The starting design is an 81-residue minibinder against a subunit of the archaeal KEOPS complex. Every structure and outcome here is a computed prediction, and none has been tested by experiment.

Target sequence: MSIECTIEIQYRNEMHAETIKKAIELENENYATASVEGHRLLIKATAASIPSLLHTIEDLLVCIKAAEDAMKVSEAGSLHGALSDENG

Starting design: ESEFIKAFRKAFRKALSEEKSEKAAELEEDAEFKVDPDGTMTITIPGKNVKITLKSPDPELVPILFYLIIFRFIKEFLRLQ

Predicted complex (target, then binder):
């Protein structure tokens, strides 16, 4: 018995989606696959049980969030970082 | 159109209203639910550019799993996007 969860996220550009894809592959290659088509990231996770699938999804979310946070810091530091602050 | 969709949509709205936030209300209005004849369940959130599809050999498990995954997504991912 196999439960499948597919998550599709559209990012603002292909480079963003590729960066998240690479982060997922480094952390989750045994339980999830990721592919990029244009600006869209497709993640597929499978598991034999609900608890296993939830664990995989939680790991994916942590990985994605960490990668997105890293990209935000890099973008802020190299371009219009001063414009996006809550306090100038 | 199934009874599972109606029950799940009602539970989903209740969980979102318990968040008591503008983002939760926006997500509830934006979210679209679909169940295919083979038991595959899909939620689409166009405003957040997210689509989640769940498939199980036992269709009775899908609504439970979907509720748990979506609540986690709201808390950790969609609220932060």

The binder's third strand runs along the edge of the target's sheet. Binder Asn49, Lys51, Thr53 and Lys55 make backbone hydrogen bonds with target Gln10, Glu8, Thr6 and Glu4, respectively, while binder Ile52 and Leu54 rest on target Ile7 and Cys5.

After a short loop, the binder's third helix lies against a target helix. Binder Leu61, Leu65, Leu68, Ile69 and Phe73 cover a hydrophobic stretch made of target Ile50, Leu53, Leu54, Ile57 and Leu61, and binder Arg72 forms a salt bridge with target Glu58.

All substitutions are in the binder. Each design is built on and compared with the baseline, meaning the best design up to that point.

## Design 1: Glu76Phe

The binder with Glu76Phe is a stronger predicted hit than the starting design. Glu76, on the third helix, only grazes target Lys65. Phenylalanine instead packs against target Ile9, Leu61 and Ile64, bridging the target's strand and helix. Binder Phe73 also gains target Ile57, although binder Leu61, Leu65 and Leu80 each give up some packing. Covering a hydrophobic patch with a ring in place of a charge probably outweighs those losses. Phe76 joins the baseline.

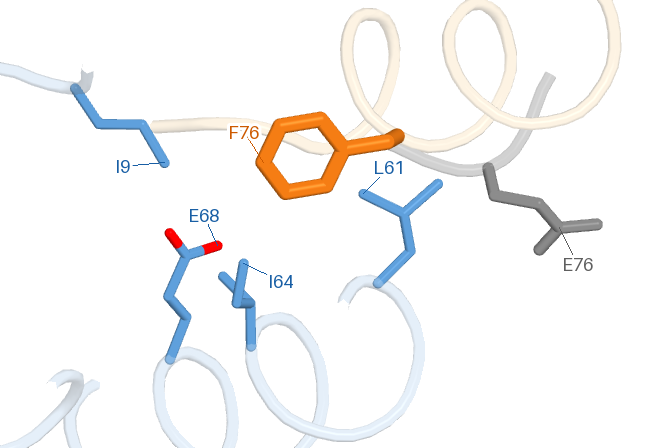
Glu76Phe with target Ile9, Leu61, Ile64 and Glu68, showing the old side chain in gray, the new one in orange and target residues in blue. Only one of the repeated predictions is pictured each time, with dashes for its possible hydrogen bonds; the text follows the consensus of the predictions, so the two can differ.

## Design 2: Phe76His

I'd call Phe76His a predicted loser for binding the target. Histidine keeps target Leu61 and picks up Lys65, but lets go of Ile9 and Ile64. Its smaller, more polar ring seems a poorer match for these aliphatic side chains, so Phe76 stays.

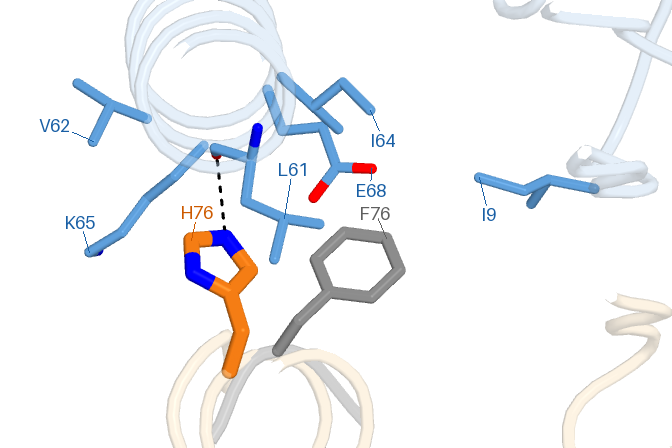
Phe76His with target Ile9, Leu61, Val62, Ile64, Lys65 and Glu68.

## Design 3: Ser56Phe

The binder with Ser56Phe should bind less avidly than the baseline, according to the prediction. Ser56, in the loop after the pairing strand, just brushes target Ile3. Phenylalanine packs against that residue, but binder Ile69 loses target Ile57 and binder Phe73 loses target Ile7. The bulky ring may gain its contact at the expense of how the helix sits.

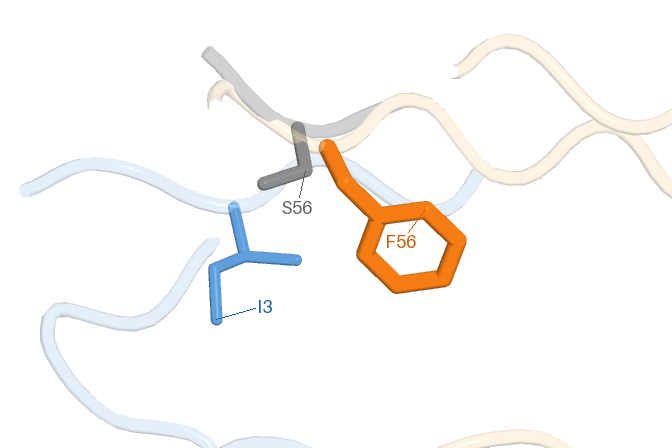
Ser56Phe beside target Ile3.

## Design 4: Ser56Met

Ser56Met gives a weaker predicted hit than the baseline. Methionine also packs on target Ile3, this time with no losses elsewhere, so the contacts do not explain the drop. Taken with the phenylalanine result, it suggests that this loop prefers a small polar residue to a large hydrophobic one. Ser56 stays.

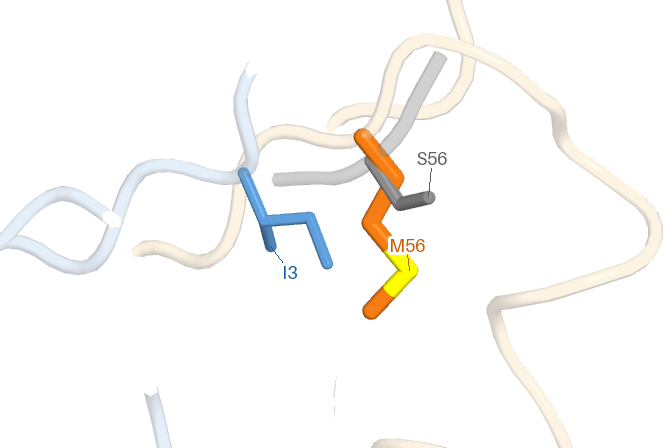
Ser56Met beside target Ile3.

## Design 5: Phe76Met

I'd count Phe76Met as a loss for predicted binding. Methionine holds target Leu61 and Ile64 but misses Ile9, and binder Phe73 comes off target Ile57. New packing by binder Ile69 on target Leu53 and binder Leu80 on target Lys65 does not make up for it. Glutamate, histidine and methionine all fail to reach target Ile9, which suggests that the breadth of the phenyl ring matters along with its hydrophobicity.

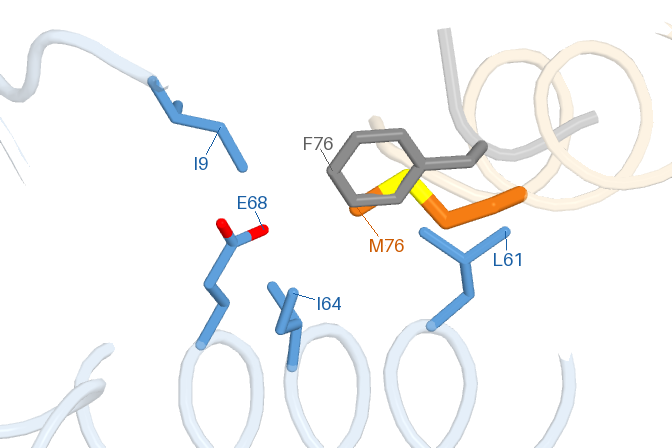
Phe76Met with target Ile9, Leu61, Ile64 and Glu68.

## Design 6: Arg72Ala

With Arg72Ala, the binder is expected to hold the target less avidly than the baseline. Arginine reaches from the third helix to pack on target Leu54 and Glu58, forming a salt bridge with the latter. Alanine makes only glancing contact with target Glu58 and Leu61. The lost charge pair and the lost packing may both contribute.

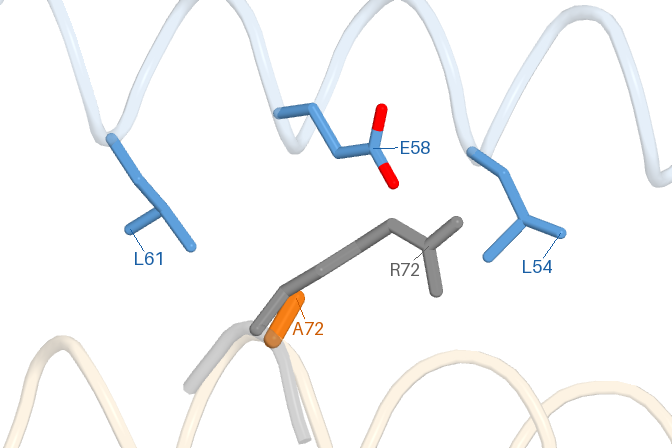
Arg72Ala with target Leu54, Glu58 and Leu61.

## Design 7: Arg79Pro

The binder with Arg79Pro is a far weaker predicted hit than the baseline. Arg79 lies against target Lys65 at the end of the third helix, whereas proline has no lasting contact with the target. Binder Leu61 regains target Ile50, but binder Ile69, Phe73 and Phe76 lose target Leu54, Ile57 and Ile9, respectively. Proline cannot donate a backbone hydrogen bond, and a distorted helix could account for such widespread losses.

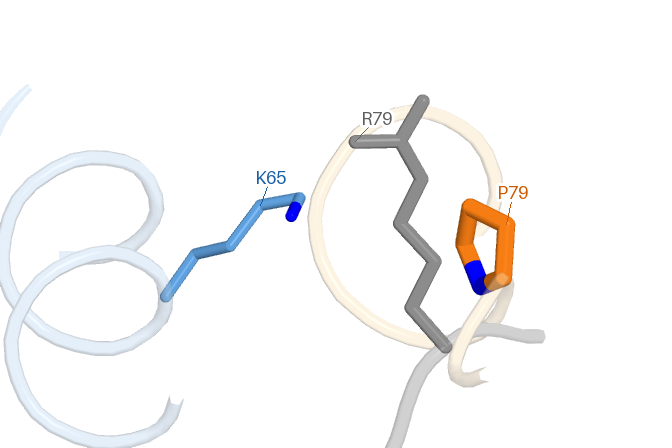
Arg79Pro near target Lys65.

## Design 8: Leu54Lys

I'd call Leu54Lys a heavy loser for predicted binding. Binder Leu54 sits on the pairing strand and packs on target Cys5. With lysine there, the complex has no reliable predicted arrangement, so the new contacts cannot be read. A likely cause is the cost of putting a charge on the strand's hydrophobic face.

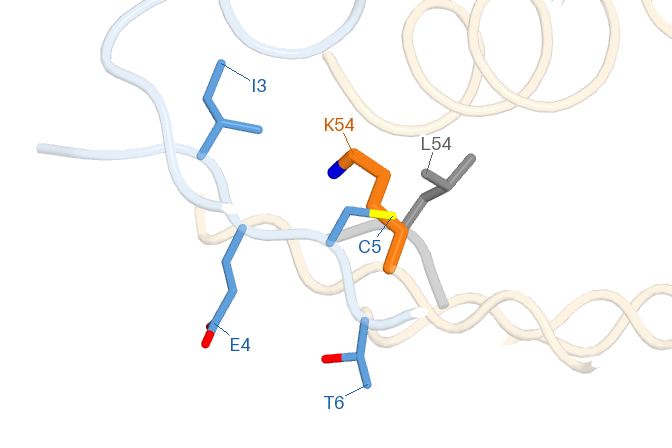
Leu54Lys with target Ile3, Glu4, Cys5 and Thr6.

## Design 9: Lys55Ile

The binder with Lys55Ile is predicted to bind far less avidly than the baseline. This strand position keeps its backbone hydrogen bond with target Glu4, and binder Leu61 even gains target Met1. The contacts therefore leave the large drop unexplained. A positive charge near target Glu4 may help, but that is conjecture.

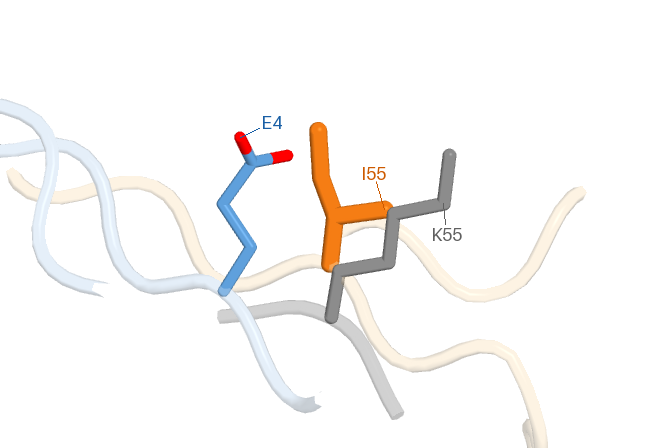
Lys55Ile opposite target Glu4.

## Design 10: Asn49Asp

Asn49Asp makes for a weaker predicted hit than the baseline. At the start of the pairing strand, asparagine both packs on target Gln10 and hydrogen-bonds to its backbone. Aspartate retains only the backbone bond, and binder Phe76 loses target Ile9. Since the two side chains are similar in size, the added negative charge is a plausible cause.

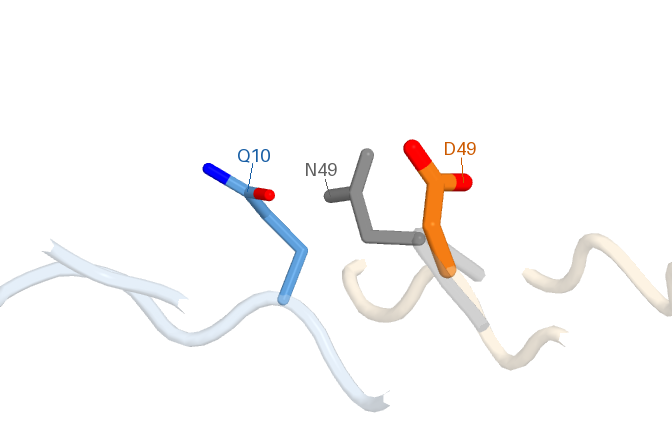
Asn49Asp opposite target Gln10.

## Design 11: Asn49Val + Leu61Ala + Ile69Thr

I'd rate Asn49Val + Leu61Ala + Ile69Thr a loser for modelled binding. Val49 keeps the backbone bond to target Gln10 but not the packing. On the helix, Ala61 skims target Ile50, where the baseline's leucine has no consistent contact. Thr69 only grazes target Leu54 and Ile57, both of which isoleucine packs against, and binder Pro57 loses target Ser2. Thinner packing overall could explain the result, but no single substitution can be blamed.

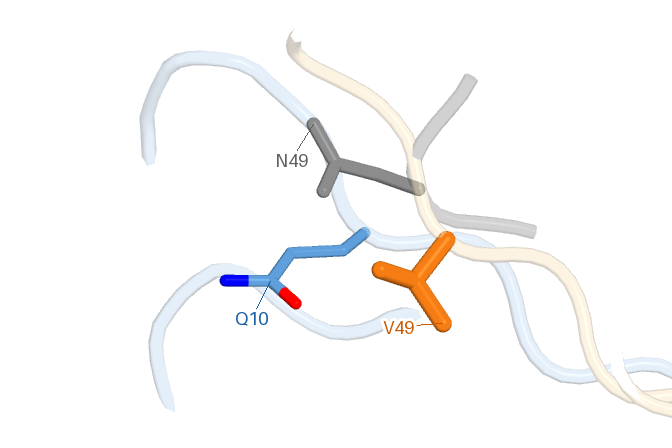
Asn49Val opposite target Gln10.

## Design 12: Leu54Lys + Ser56Val + Ile64Leu

With Leu54Lys + Ser56Val + Ile64Leu, expected binding is far less avid than the baseline's. In the baseline, binder Leu54 packs on target Cys5, while binder Ser56 and Ile64 lightly touch target Ile3 and Ile50. The new design cannot be placed on the target with confidence. Leu54Lys has that effect alone, so this says little about the other substitutions beyond their failure to rescue it.

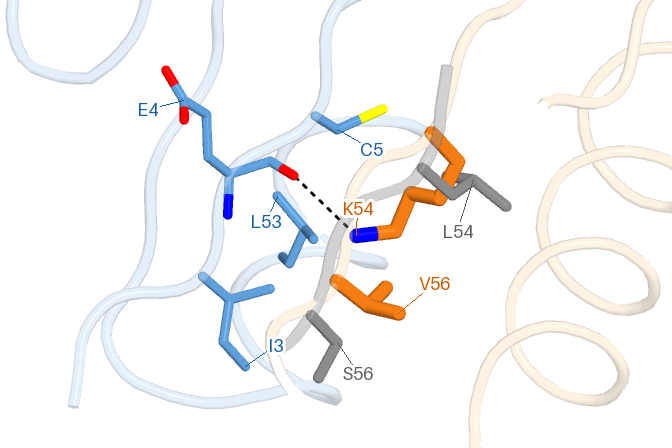
Leu54Lys + Ser56Val with target Ile3, Glu4, Cys5 and Leu53.

## Design 13: Leu65Asn

The binder with Leu65Asn is a weaker computed hit than the baseline. From the third helix, leucine fits against target Ile3, Ile50 and Leu53. Asparagine keeps only Ile50. Its polar amide is probably ill suited to this hydrophobic junction between the target's strand and helix.

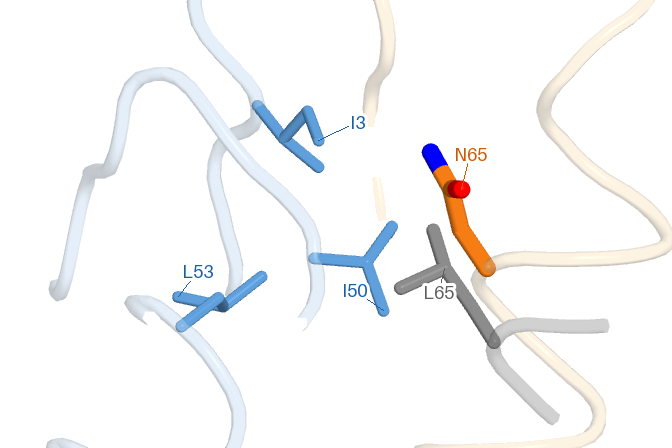
Leu65Asn with target Ile3, Ile50 and Leu53.

## Design 14: Phe73Val

I'd put Phe73Val among the predicted losers for binding. Phe73 reaches from the binder's helix across target Cys5, Ile7, Ile57 and Leu61, whereas valine scarcely meets even Leu61. Binder Phe76 also loses target Ile9. There are gains at the margins: binder Leu61 packs on target Ile50, and binder Leu80 packs on target Glu68 and hydrogen-bonds to the backbone of target Lys72. These apparently cannot replace a large side chain in the middle of the interface.

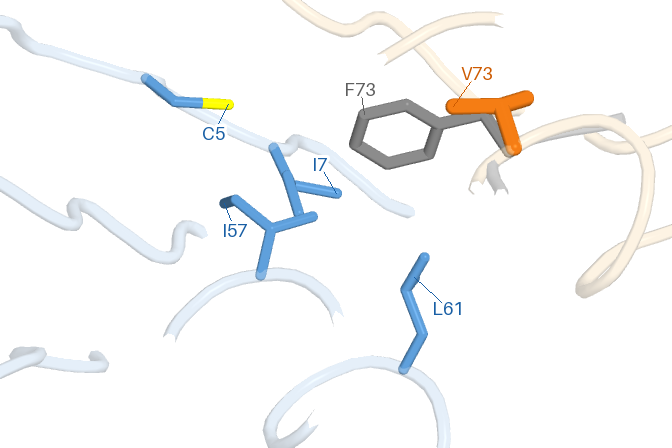
Phe73Val with target Cys5, Ile7, Ile57 and Leu61.

## Design 15: Asn49Arg

The binder with Asn49Arg should bind more avidly than the baseline, according to the prediction. Like asparagine, arginine both packs on target Gln10 and keeps the backbone hydrogen bond, so no new contact explains the gain. The result with aspartate hints that charge matters, and arginine's long side chain may also lie well along the glutamine. Arg49 joins Phe76 in the baseline.

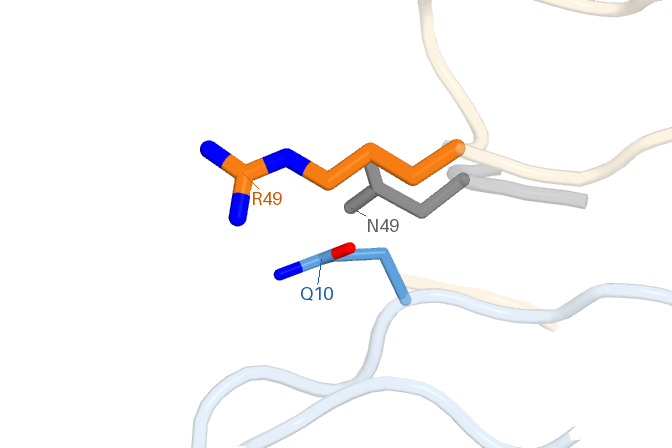
Asn49Arg opposite target Gln10.

## Design 16: Val50Leu

Val50Leu yields a weaker predicted hit than the baseline. Valine, on the pairing strand, sits lightly against target Ile7, Glu8 and Ile9. Leucine packs on Ile9, but binder Ile52 loses target Ile7 and binder Phe73 loses target Cys5. The longer side chain may crowd its neighbours, and it also gives up valine's natural preference for strands.

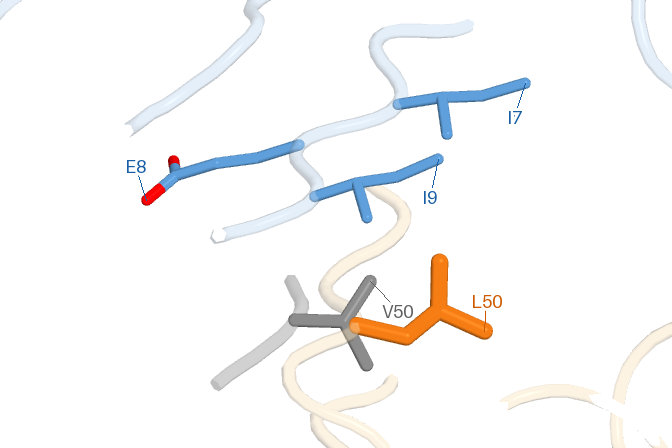
Val50Leu with target Ile7, Glu8 and Ile9.

## Design 17: Ile64Arg

I'd call Ile64Arg neutral for predicted binding. In the current baseline, binder Ile64 on the third helix packs on target Ile50, which arginine only brushes. Trading that contact for a charge costs little, suggesting a position at the rim of the interface. The substitution is not carried forward.

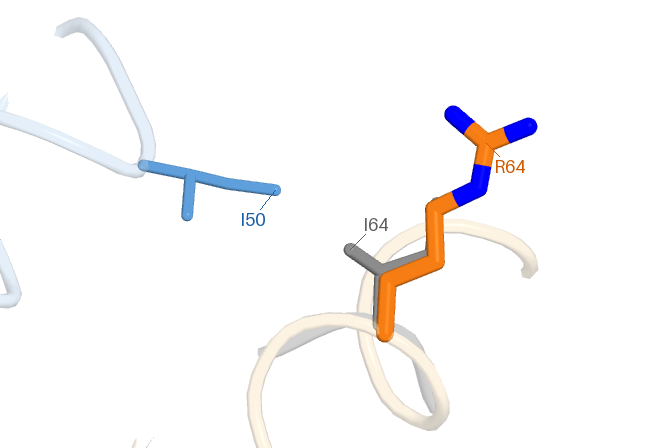
Ile64Arg beside target Ile50.

## Design 18: Ile52Val + Leu61Val + Ile64Gln

The binder with Ile52Val + Leu61Val + Ile64Gln is expected to bind more avidly than the baseline. On the strand, Val52 keeps the packing on target Ile7. On the helix, Val61 settles against target Ile3 and Ile50, which leucine only skims, and Gln64 still packs on Ile50. Binder Leu65 gains target Leu54 and binder Phe76 gains target Ile7, while binder Ser56 loses target Ile3 and binder Phe73 loses target Ile7. The smaller valines may let the surfaces nest more closely, but the credit belongs to the set, which is carried forward whole.

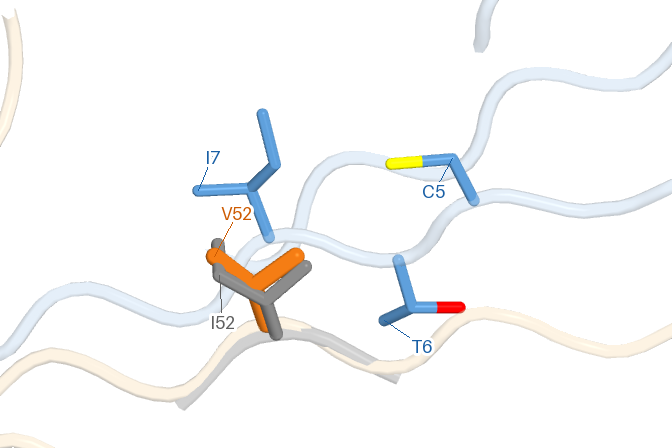
Ile52Val with target Cys5, Thr6 and Ile7.

## The resulting design

Design 18 is the best overall, carrying Asn49Arg + Ile52Val + Leu61Val + Ile64Gln + Glu76Phe. Its predicted binding is far better than the starting design's, and its interface is modelled with confidence.

Final sequence: ESEFIKAFRKAFRKALSEEKSEKAAELEEDAEFKVDPDGTMTITIPGKRVKVTLKSPDPEVVPQLFYLIIFRFIKFFLRLQ

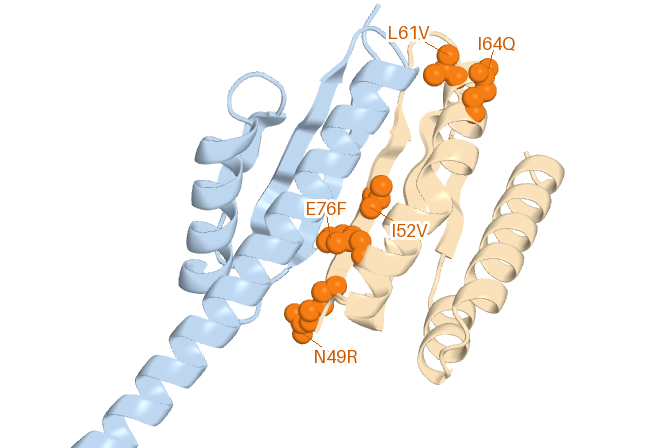
The whole final complex, with the target in pale blue, the binder in pale orange and the side chains that differ from the start as orange spheres.

## What the target asks of a binder

The predictions favor a strand that pairs with target Glu4, Thr6, Glu8 and Gln10 through binder positions 55, 53, 51 and 49. Arginine is the best residue tried at 49, and lysine is preferred to isoleucine at 55. In the final model, binder Lys51 also forms a salt bridge with target Glu8. The strand's other face does well with compact hydrophobic residues: valine at 50 and 52, and leucine at 54 against target Cys5.

On the binder's helix, the predictions favor hydrophobic cover for the groove between the target's strand and helix. Val61, Leu65, Leu68 and Ile69 cover the end around target Ile3, Ile50, Leu53, Leu54 and Ile57. Phe73 sits on target Ile57 and Leu61, and Phe76 spans target Ile7, Ile9, Leu61 and Ile64. At the rim, binder position 64 tolerates polar residues and Arg72 pairs with target Glu58. Binder Arg79 forms a salt bridge with target Asp69, though it also lies near the like charge of target Lys65.

The predictions argue most strongly against lysine at binder position 54, isoleucine at 55 and proline at 79. They also disfavor aspartate at 49, a polar residue at 65, alanine at 72, and the smaller or more flexible replacements tried for either phenylalanine. Added bulk at 50 or 56 makes a new contact yet lowers predicted binding, so a substitution is best judged by how the whole interface sits afterwards.